# Minibinder mutations against an alphaproteobacterial FkbM family methyltransferase

Target, an FkbM family methyltransferase from Alphaproteobacteria: MTQLVAAIMSRCDTQKPVIIDVGANVGLFTKAFVAASNKPKLVLAIEPSNYVYSILEIVTSNLSAVRCRKLALSHQDAEVQLKTPVKKSGSLRVGLSHIGGGDSAHAFIETVTARRLDDVLSDEAITNVDIVKIDVEGAEQFVLDGAPNLLHQMRPIWFIELVQGRADNFAGSAADIFAQFIGAGYDAYVLTDSYGWDQVSAIGEATDYLFVPSKA

Starting minibinder: MRFFREFSDLFIRDFFKLLQKLGGGGSHREAFRRLFDLYLDILDEDTDFEDFEEIAEERFERYLERLRRRRR

A model of the two together, with the target as the first chain:
């Protein structure tokens, strides 16, 4: 975790970055960002589940740079259903939580508030963002649809999970999202085994992508 | 990465085991933060996930024993 976050932060020239952790879950990335050598000015941690959000707040409660918000992110404001798969033993598979989408015979359901990311940033008085991490289990297109100002004007570094073949997801394809970043003037990278970055021109077998604003 | 989802699921399971033993009072926040840090340290040891789960289980049980001896 430390090496991954250091690799992400190596692409950022800002000494005290503003970081948005979308799909913060239990706070793994949030805590790793705060512990990085480039101490962030702010980590805004966004997690929609009432259940998981309570854990996130506890885990980050001693970290003054962290703000937690209990929200889903989408293209419009709404009340939406968040579905979390449940093991036959009754344990939650929180890492697989998703908004809407296909049927699940064993799912825990929560009604949660969804907002546009651009509007959340405005409400928080955030006018500059250096890094955005997105891991929302197939809702990435909805997040991006709610963030045109962030994508086109603020132009942060994005670390985003894009998995081809999530055809059961309700949002657009991973390849379409990849192309959206390229068309918006970003360069794409994948992590190497030595925690470096290889530039790529198309989506492939990797599950995680770094998008960096093109310089030129 | 698959480790991050599996880390989260494992931590949530053990978070609630700890909650059952300590109760839901706010005075125990540090104990939960320390559990998180114990598991985070394993991730930074370049551990395979199968080894991670085994190591985490051993560290969790030792942590519970330490808390029992403190009569928390």
């Amino acid at each position: 975790m430390t090496q991954l976050v250091a690799a992400i932060m190596s692409r950022c020239d800002t000494q005290k970055p503003v970081i948005i952790d979308v799909g913060a879950n239990v706070g793994l990335f949030t805590k790793a960002f705060v512990a990085a050598s480039n101490k962030p000015k702010l980590v805004l941690a966004i997690e929609p589940s009432n259940y998981v959000y309570s854990i996130l707040e506890i885990v980050t409660s001693n970290l003054s740079a962290v703000r937690c918000r209990k929200l889903a992110l989408s293209h419009q404001d709404a009340e939406v259903q968040l579905k979390t798969p449940v093991k036959k033993s009754g344990s939650l598979r929180v890492g697989l939580s998703h908004i809407g989408g296909g049927d699940s015979a064993h799912a825990f359901i929560e009604t949660v508030t969804a907002r546009r990311l651009d509007d959340v940033l405005s409400d928080e008085a955030i006018t500059n963002v250096d890094i955005v991490k997105i891991d929302v289990e197939g809702a990435e297109q909805f997040v991006l649809d709610g963030a045109p100002n962030l994508l086109h004007q603020m132009r942060p570094i994005w670390f985003i999970e894009l998995v081809q073949g999530r055809a059961d997801n309700f949002a657009g394809s991973a390849a379409d999202i990849f192309a959206q970043f390229i068309g918006a003037g970003y360069d794409a990278y994948v992590l190497t085994d030595s925690y470096g970055w290889d530039q790529v021109s198309a989506i492939g077998e990797a599950t995680d992508y770094l998008f960096v604003p093109s310089k030129a | 990465m698959r480790f991050f989802r599996e880390f989260s699921d494992l931590f949530i399971r053990d978070f609630f085991k700890l909650l059952q033993k300590l109760g839901g009072g706010g005075s125990h926040r540090e104990a939960f933060r320390r559990l998180f840090d114990l598991y985070l340290d394993i991730l930074d040891e370049d551990t395979d996930f199968e080894d991670f789960e085994e190591i985490a289980e051993e560290r969790f049980e030792r942590y519970l024993e330490r808390l029992r001896r403190r009569r928390r």

All structures and mutation effects described here came from computational prediction, and none was measured.

## F36Y and L40I

Predicted affinity fell sharply with F36Y and L40I, and the starting design remained the current lead. In binder helix 2, F36 had nestled among target V26, G27, L28, K31 and V59, while L40 met target M1. The mutant could not be placed reliably. A hydroxyl may have suited that largely nonpolar site poorly, though the branching of isoleucine could also have mattered.

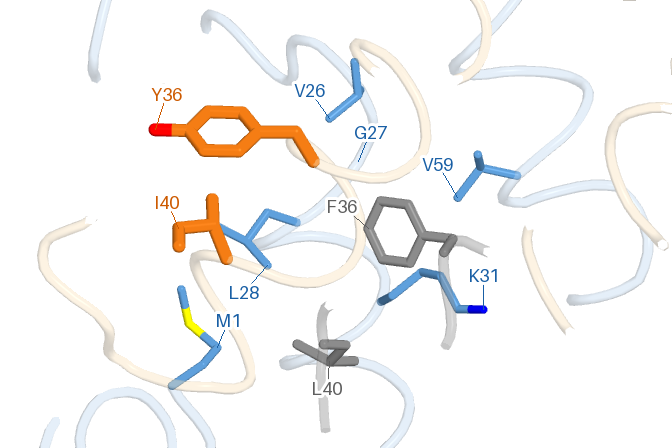
F36Y and L40I overlaid on the earlier pose near target M1, V26, L28, K31 and V59, with old side chains gray, new ones orange and target residues blue. These views use one predicted model apiece and draw its polar contacts as dashes; the discussion ignores those that don't recur across predictions.

## F11Y and F32M

The F11Y and F32M pair was predicted to be severely damaging. F11 in binder helix 1 had rested against target V26, I55 and V59, and F32 in helix 2 against target I58. No dependable binding arrangement emerged. Burying a hydroxyl among aliphatic side chains was one plausible cost, and losing the ring at position 32 another.

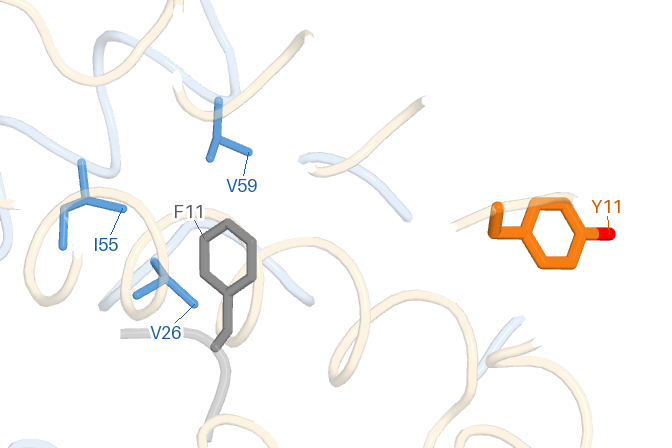
F11Y superposed on the earlier pose, with target V26, I55 and V59.

## L40I and L43H

Combining L40I with L43H greatly decreased predicted affinity. These helix 2 leucines had covered target M1 and L28, respectively, and the mutant's position was uncertain. Polar histidine was probably a poor partner for L28, but its effect could not be separated from that of L40I.

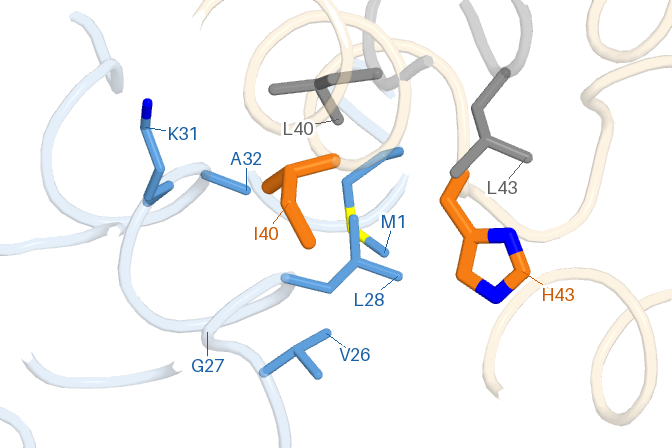
L40I and L43H on the earlier pose, near target M1, L28 and K31.

## D9H and L43S

D9H with L43S was predicted to be highly damaging. D9 in binder helix 1 had touched target R93 and hydrogen-bonded to the backbone of target V94 and G95. The mutant lacked both that carboxylate and the leucine against target L28, and either loss might explain why it had no convincing placement.

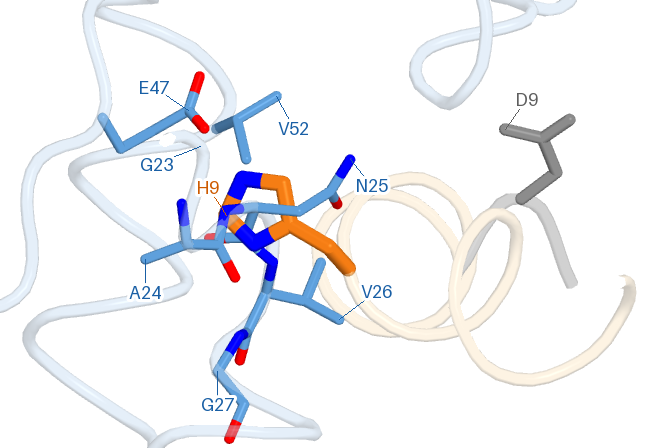
D9H overlaid on the earlier pose, with target N25, V26, E47 and V52.

## L40M and D44Y

A large decrease in predicted affinity followed L40M and D44Y. Binder L40 had contacted target M1, while D44 in helix 2 had hydrogen-bonded to target T2 and the backbone of M1 and T2. The complex was no longer well defined. Tyrosine probably could not reproduce that compact polar anchor, although the methionine may have contributed.

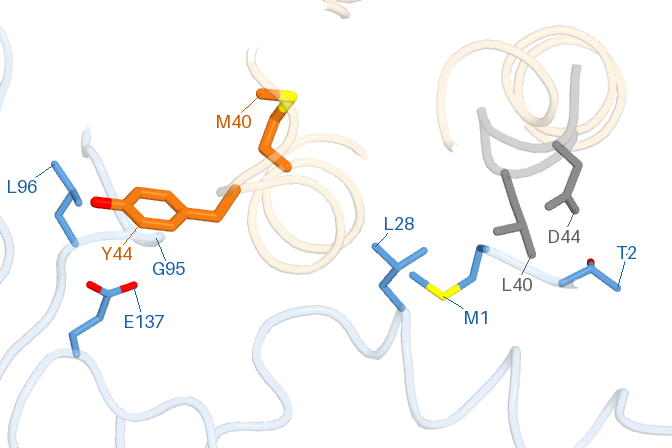
D44Y and L40M superposed on the earlier pose, with target M1, T2 and L28.

## E65A

E65A was predicted to be tolerated, with essentially no change. Neither side chain at this binder helix 3 position made a consistent contact with the target. The starting design stayed in the lead.

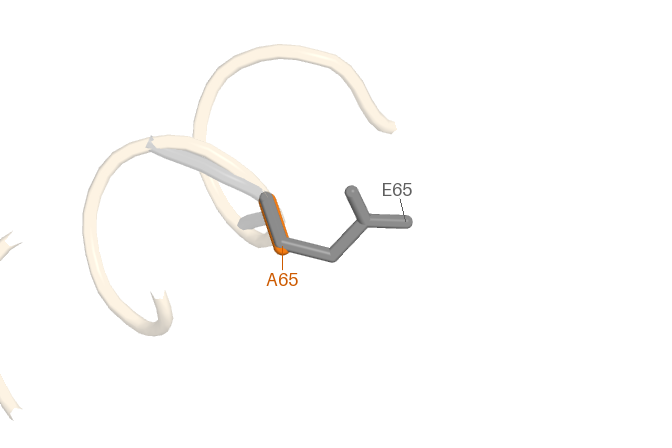
E65A, with no target residue near enough to draw.

## S8N

S8N increased predicted affinity and became the current lead. Serine in binder helix 1 had only grazed target loop residues N25 and V26, whereas asparagine sat against both. The larger side chain probably filled a gap, outweighing a lost contact between binder I12 and target Y51.

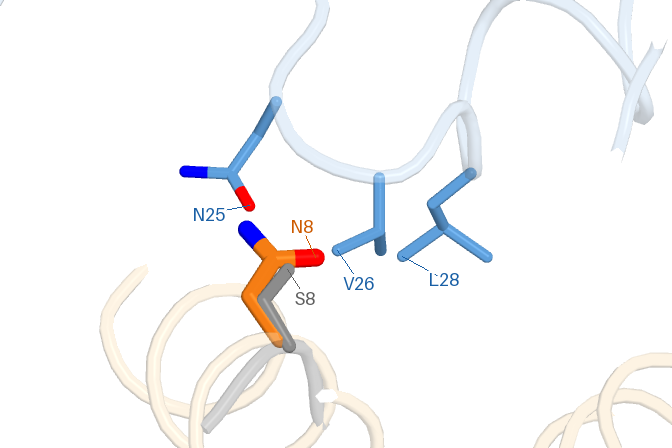
S8N beside target N25, V26 and L28.

## L43M

On its own, L43M was predicted to be severely damaging. Binder L43 had leaned on target L28, and the methionine mutant found no reliable binding mode. Since methionine is also hydrophobic, the site seemed to need leucine's branched shape, which would also fit the histidine and serine results.

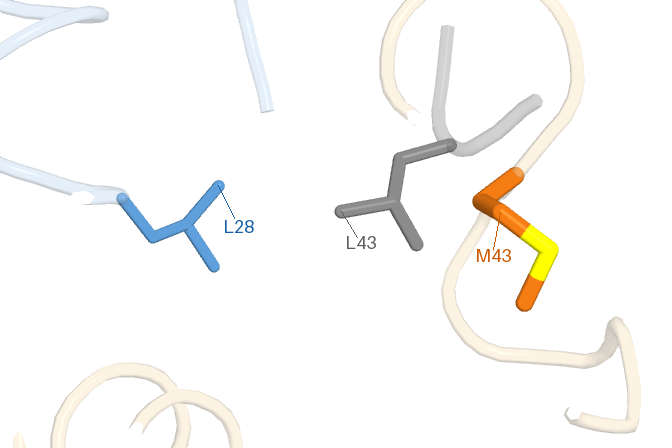
L43M on the earlier pose, next to target L28.

## R5K and D44P

Predicted affinity dropped steeply with R5K and D44P, and the mutant's orientation was unresolved. R5 in binder helix 1 had formed salt bridges with target E137 and E161, despite the nearby positive charge of target R166. Lysine kept the charge but offered fewer hydrogen bonds. Proline removed the carboxylate that held the target's N-terminus and could have distorted helix 2. Either mutation might have been responsible.

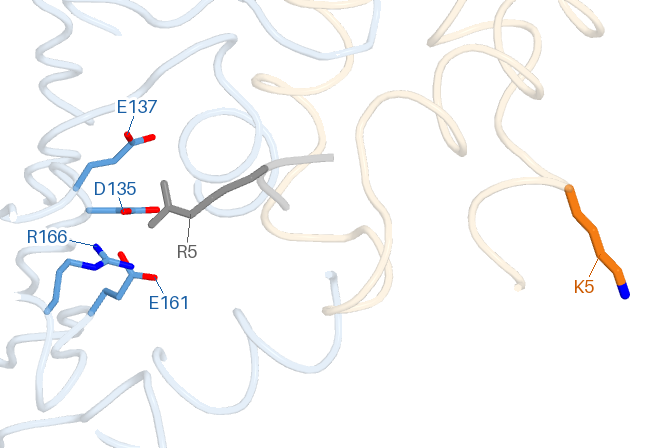
R5K overlaid on the earlier pose, among target D135, E137, E161 and R166.

## R2S and F15H

Together, R2S and F15H were predicted to be strongly damaging, and no trustworthy complex resulted. R2 in the binder's opening loop had no persistent target contact, while F15 in helix 1 had covered target I55 and I58. Putting a polar ring against two isoleucines was the likelier cause.

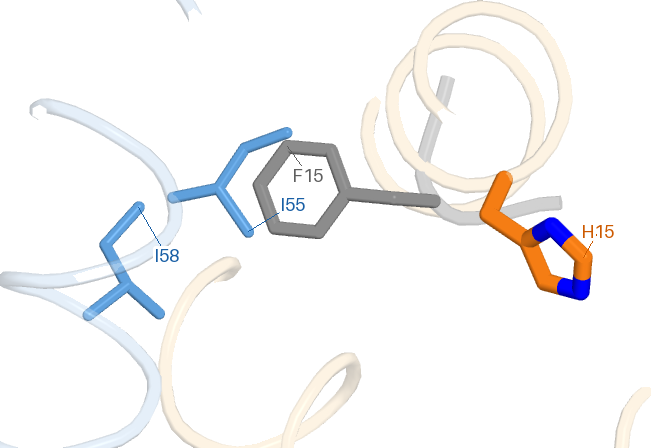
F15H superposed on the earlier pose, with target I55 and I58.

## R2S and F16K

Pairing R2S with F16K also caused a large decrease in predicted affinity. F16 in binder helix 1 had lain against target I55, and the mutant could not be positioned with confidence. A charge beside this hydrophobic surface may have been costly, although R2S was never tested alone.

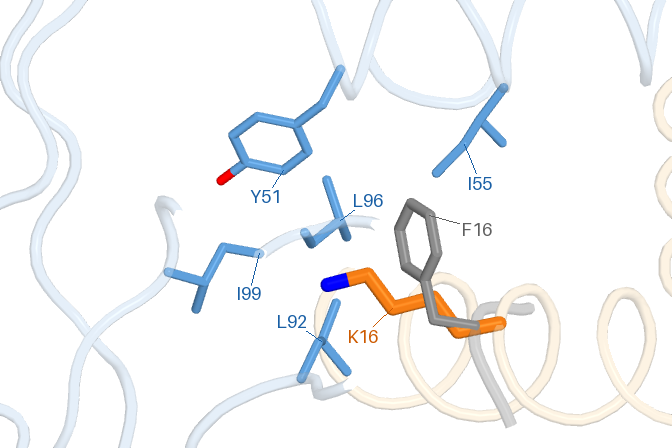
F16K on the earlier pose, near target Y51, I55 and L96.

## D9E and D46S

D9E and D46S were predicted to be advantageous, and both joined S8N in the current lead. Binder D9 had by then been forming a salt bridge with target K87, and the longer E9 paired with target R93 instead. Loop position 46 had no stable target contact before or after, and binder F7 lost its contact with target V26. The new ion pair may have helped, but neither mutation was isolated.

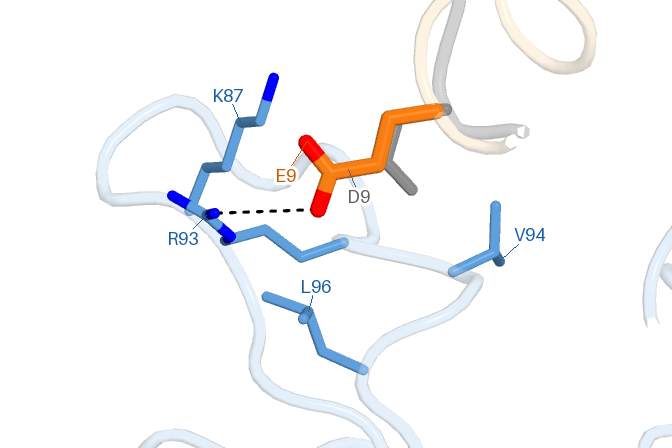
D9E with target K87, R93, V94 and L96.

## L19E and R29K

Predicted affinity increased with L19E and R29K, and this mutant became the current lead. L19 in binder helix 1 had made no lasting target contact, whereas E19 hydrogen-bonded to target Y51. In helix 2, K29 lay against target I58 as arginine had. The added hydrogen bond was a plausible source of the gain, though the two mutations were only tested together.

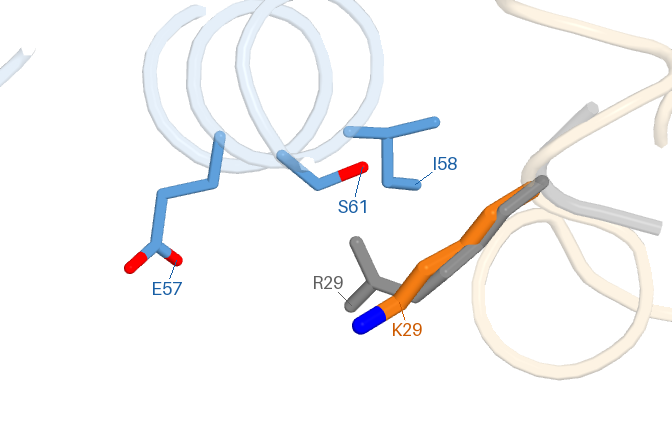
R29K near target E57, I58 and S61.

## F15H

F15H alone greatly decreased predicted affinity relative to the current lead. Histidine kept the contact with target I55 and gained contact and a hydrogen bond with target Y51, but gave up target I58.

The binder also shifted. Its M1 reached target D135 and E161, and its R5 formed a salt bridge with D135. Meanwhile, binder E19, F36 and L40 lost their interactions with target Y51, L28 and M1, respectively. The new contacts apparently could not replace the original hydrophobic fit, consistent with the earlier F15H mutant.

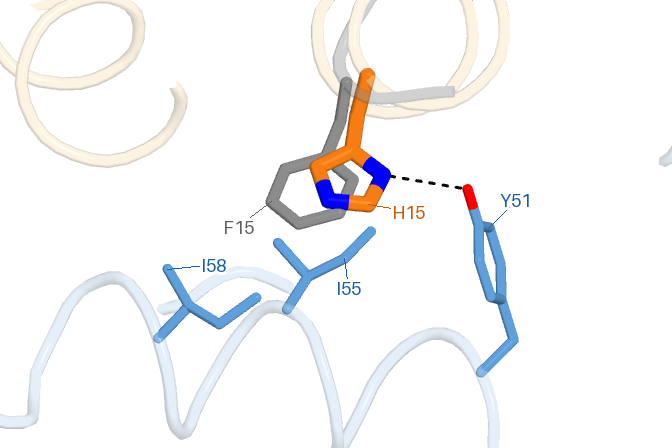
F15H beside target Y51, I55 and I58.

## F16Y and F32Y

The F16Y and F32Y mutant was predicted to be tolerated, but too similar to displace the current lead. Either ring at binder position 16 only brushed target Y51, and either ring at 32 rested on target I58. These positions probably had room for a hydroxyl at the interface edge.

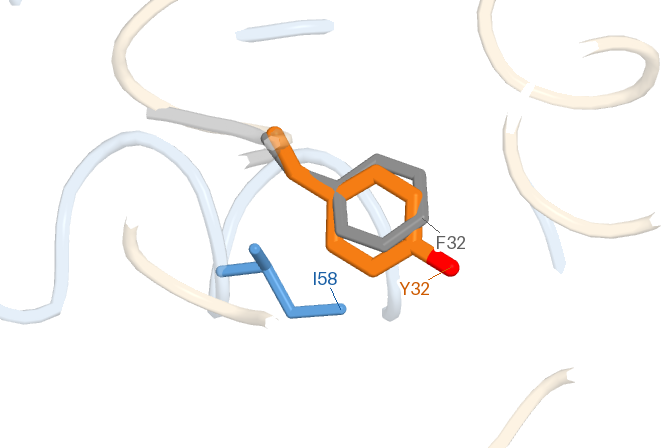
F32Y next to target I58.

## G25F and D37E

G25F and D37E left predicted affinity about unchanged and were not carried forward. Binder loop residue G25 had scarcely reached target I58, while F25 met both S54 and I58. E37 in helix 2 preserved the aspartate's salt bridge with target K31.

Binder R5, F16 and L40 gained contacts with target L96, Y51 and K31, respectively. However, binder F32 lost target I58, and F36 lost target V26 and L28. The gains and losses may have cancelled.

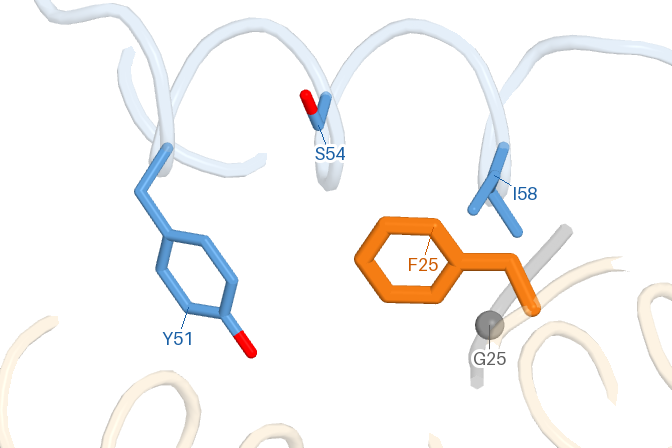
G25F with target Y51, S54 and I58.

## Final design

The best design carried S8N, D9E, L19E, R29K and D46S. Its predicted affinity was far above that of the start, and its interface was modelled with confidence.

Final sequence: MRFFREFNELFIRDFFKLEQKLGGGGSHKEAFRRLFDLYLDILDESTDFEDFEEIAEERFERYLERLRRRRR

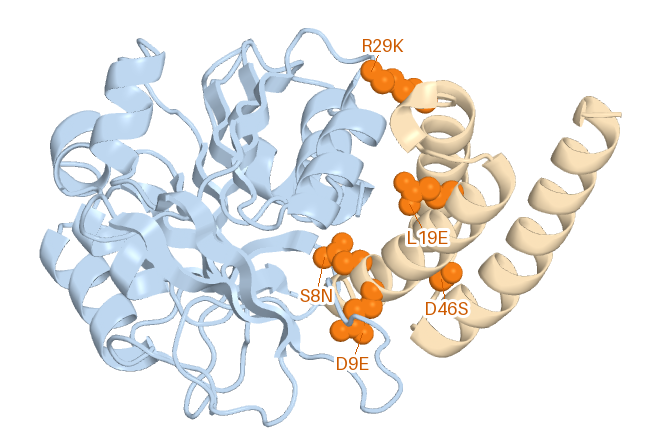
The final complex, with the target pale blue, the binder pale orange and the mutated side chains as orange spheres.

## What the predictions favored

The predictions favored a hydrophobic face, spread over binder helices 1 and 2, against two target patches. Binder F4, F7, F36, L40 and L43 covered the region around target M1, L4, L28 and F29. Binder F11, I12, F15 and F32 covered target V26, I55, I58 and V59, with F36 spanning both patches. The clearest preferences, each tested alone, were phenylalanine over histidine at 15, leucine over methionine at 43, and asparagine over serine at 8, against target N25 and V26.

Polar residues anchored the edges. Binder R5 paired with target E137, E19 with Y51, R33 with S61, D37 with K31, and D44 with M1 and T2. Glutamate at binder position 9 arrived in a favorable pair, although its salt bridge to target R93 was not among the final contacts. Tyrosine at 16 and 32, glutamate at 37 and alanine at 65 appeared acceptable.

On the weaker evidence of double mutants, the predictions argued against hydroxyls at binder positions 11 and 36, lysine at 16, and replacing R5, L40 or D44. Overall, they favored keeping the hydrophobic center intact and adding polar contacts around it.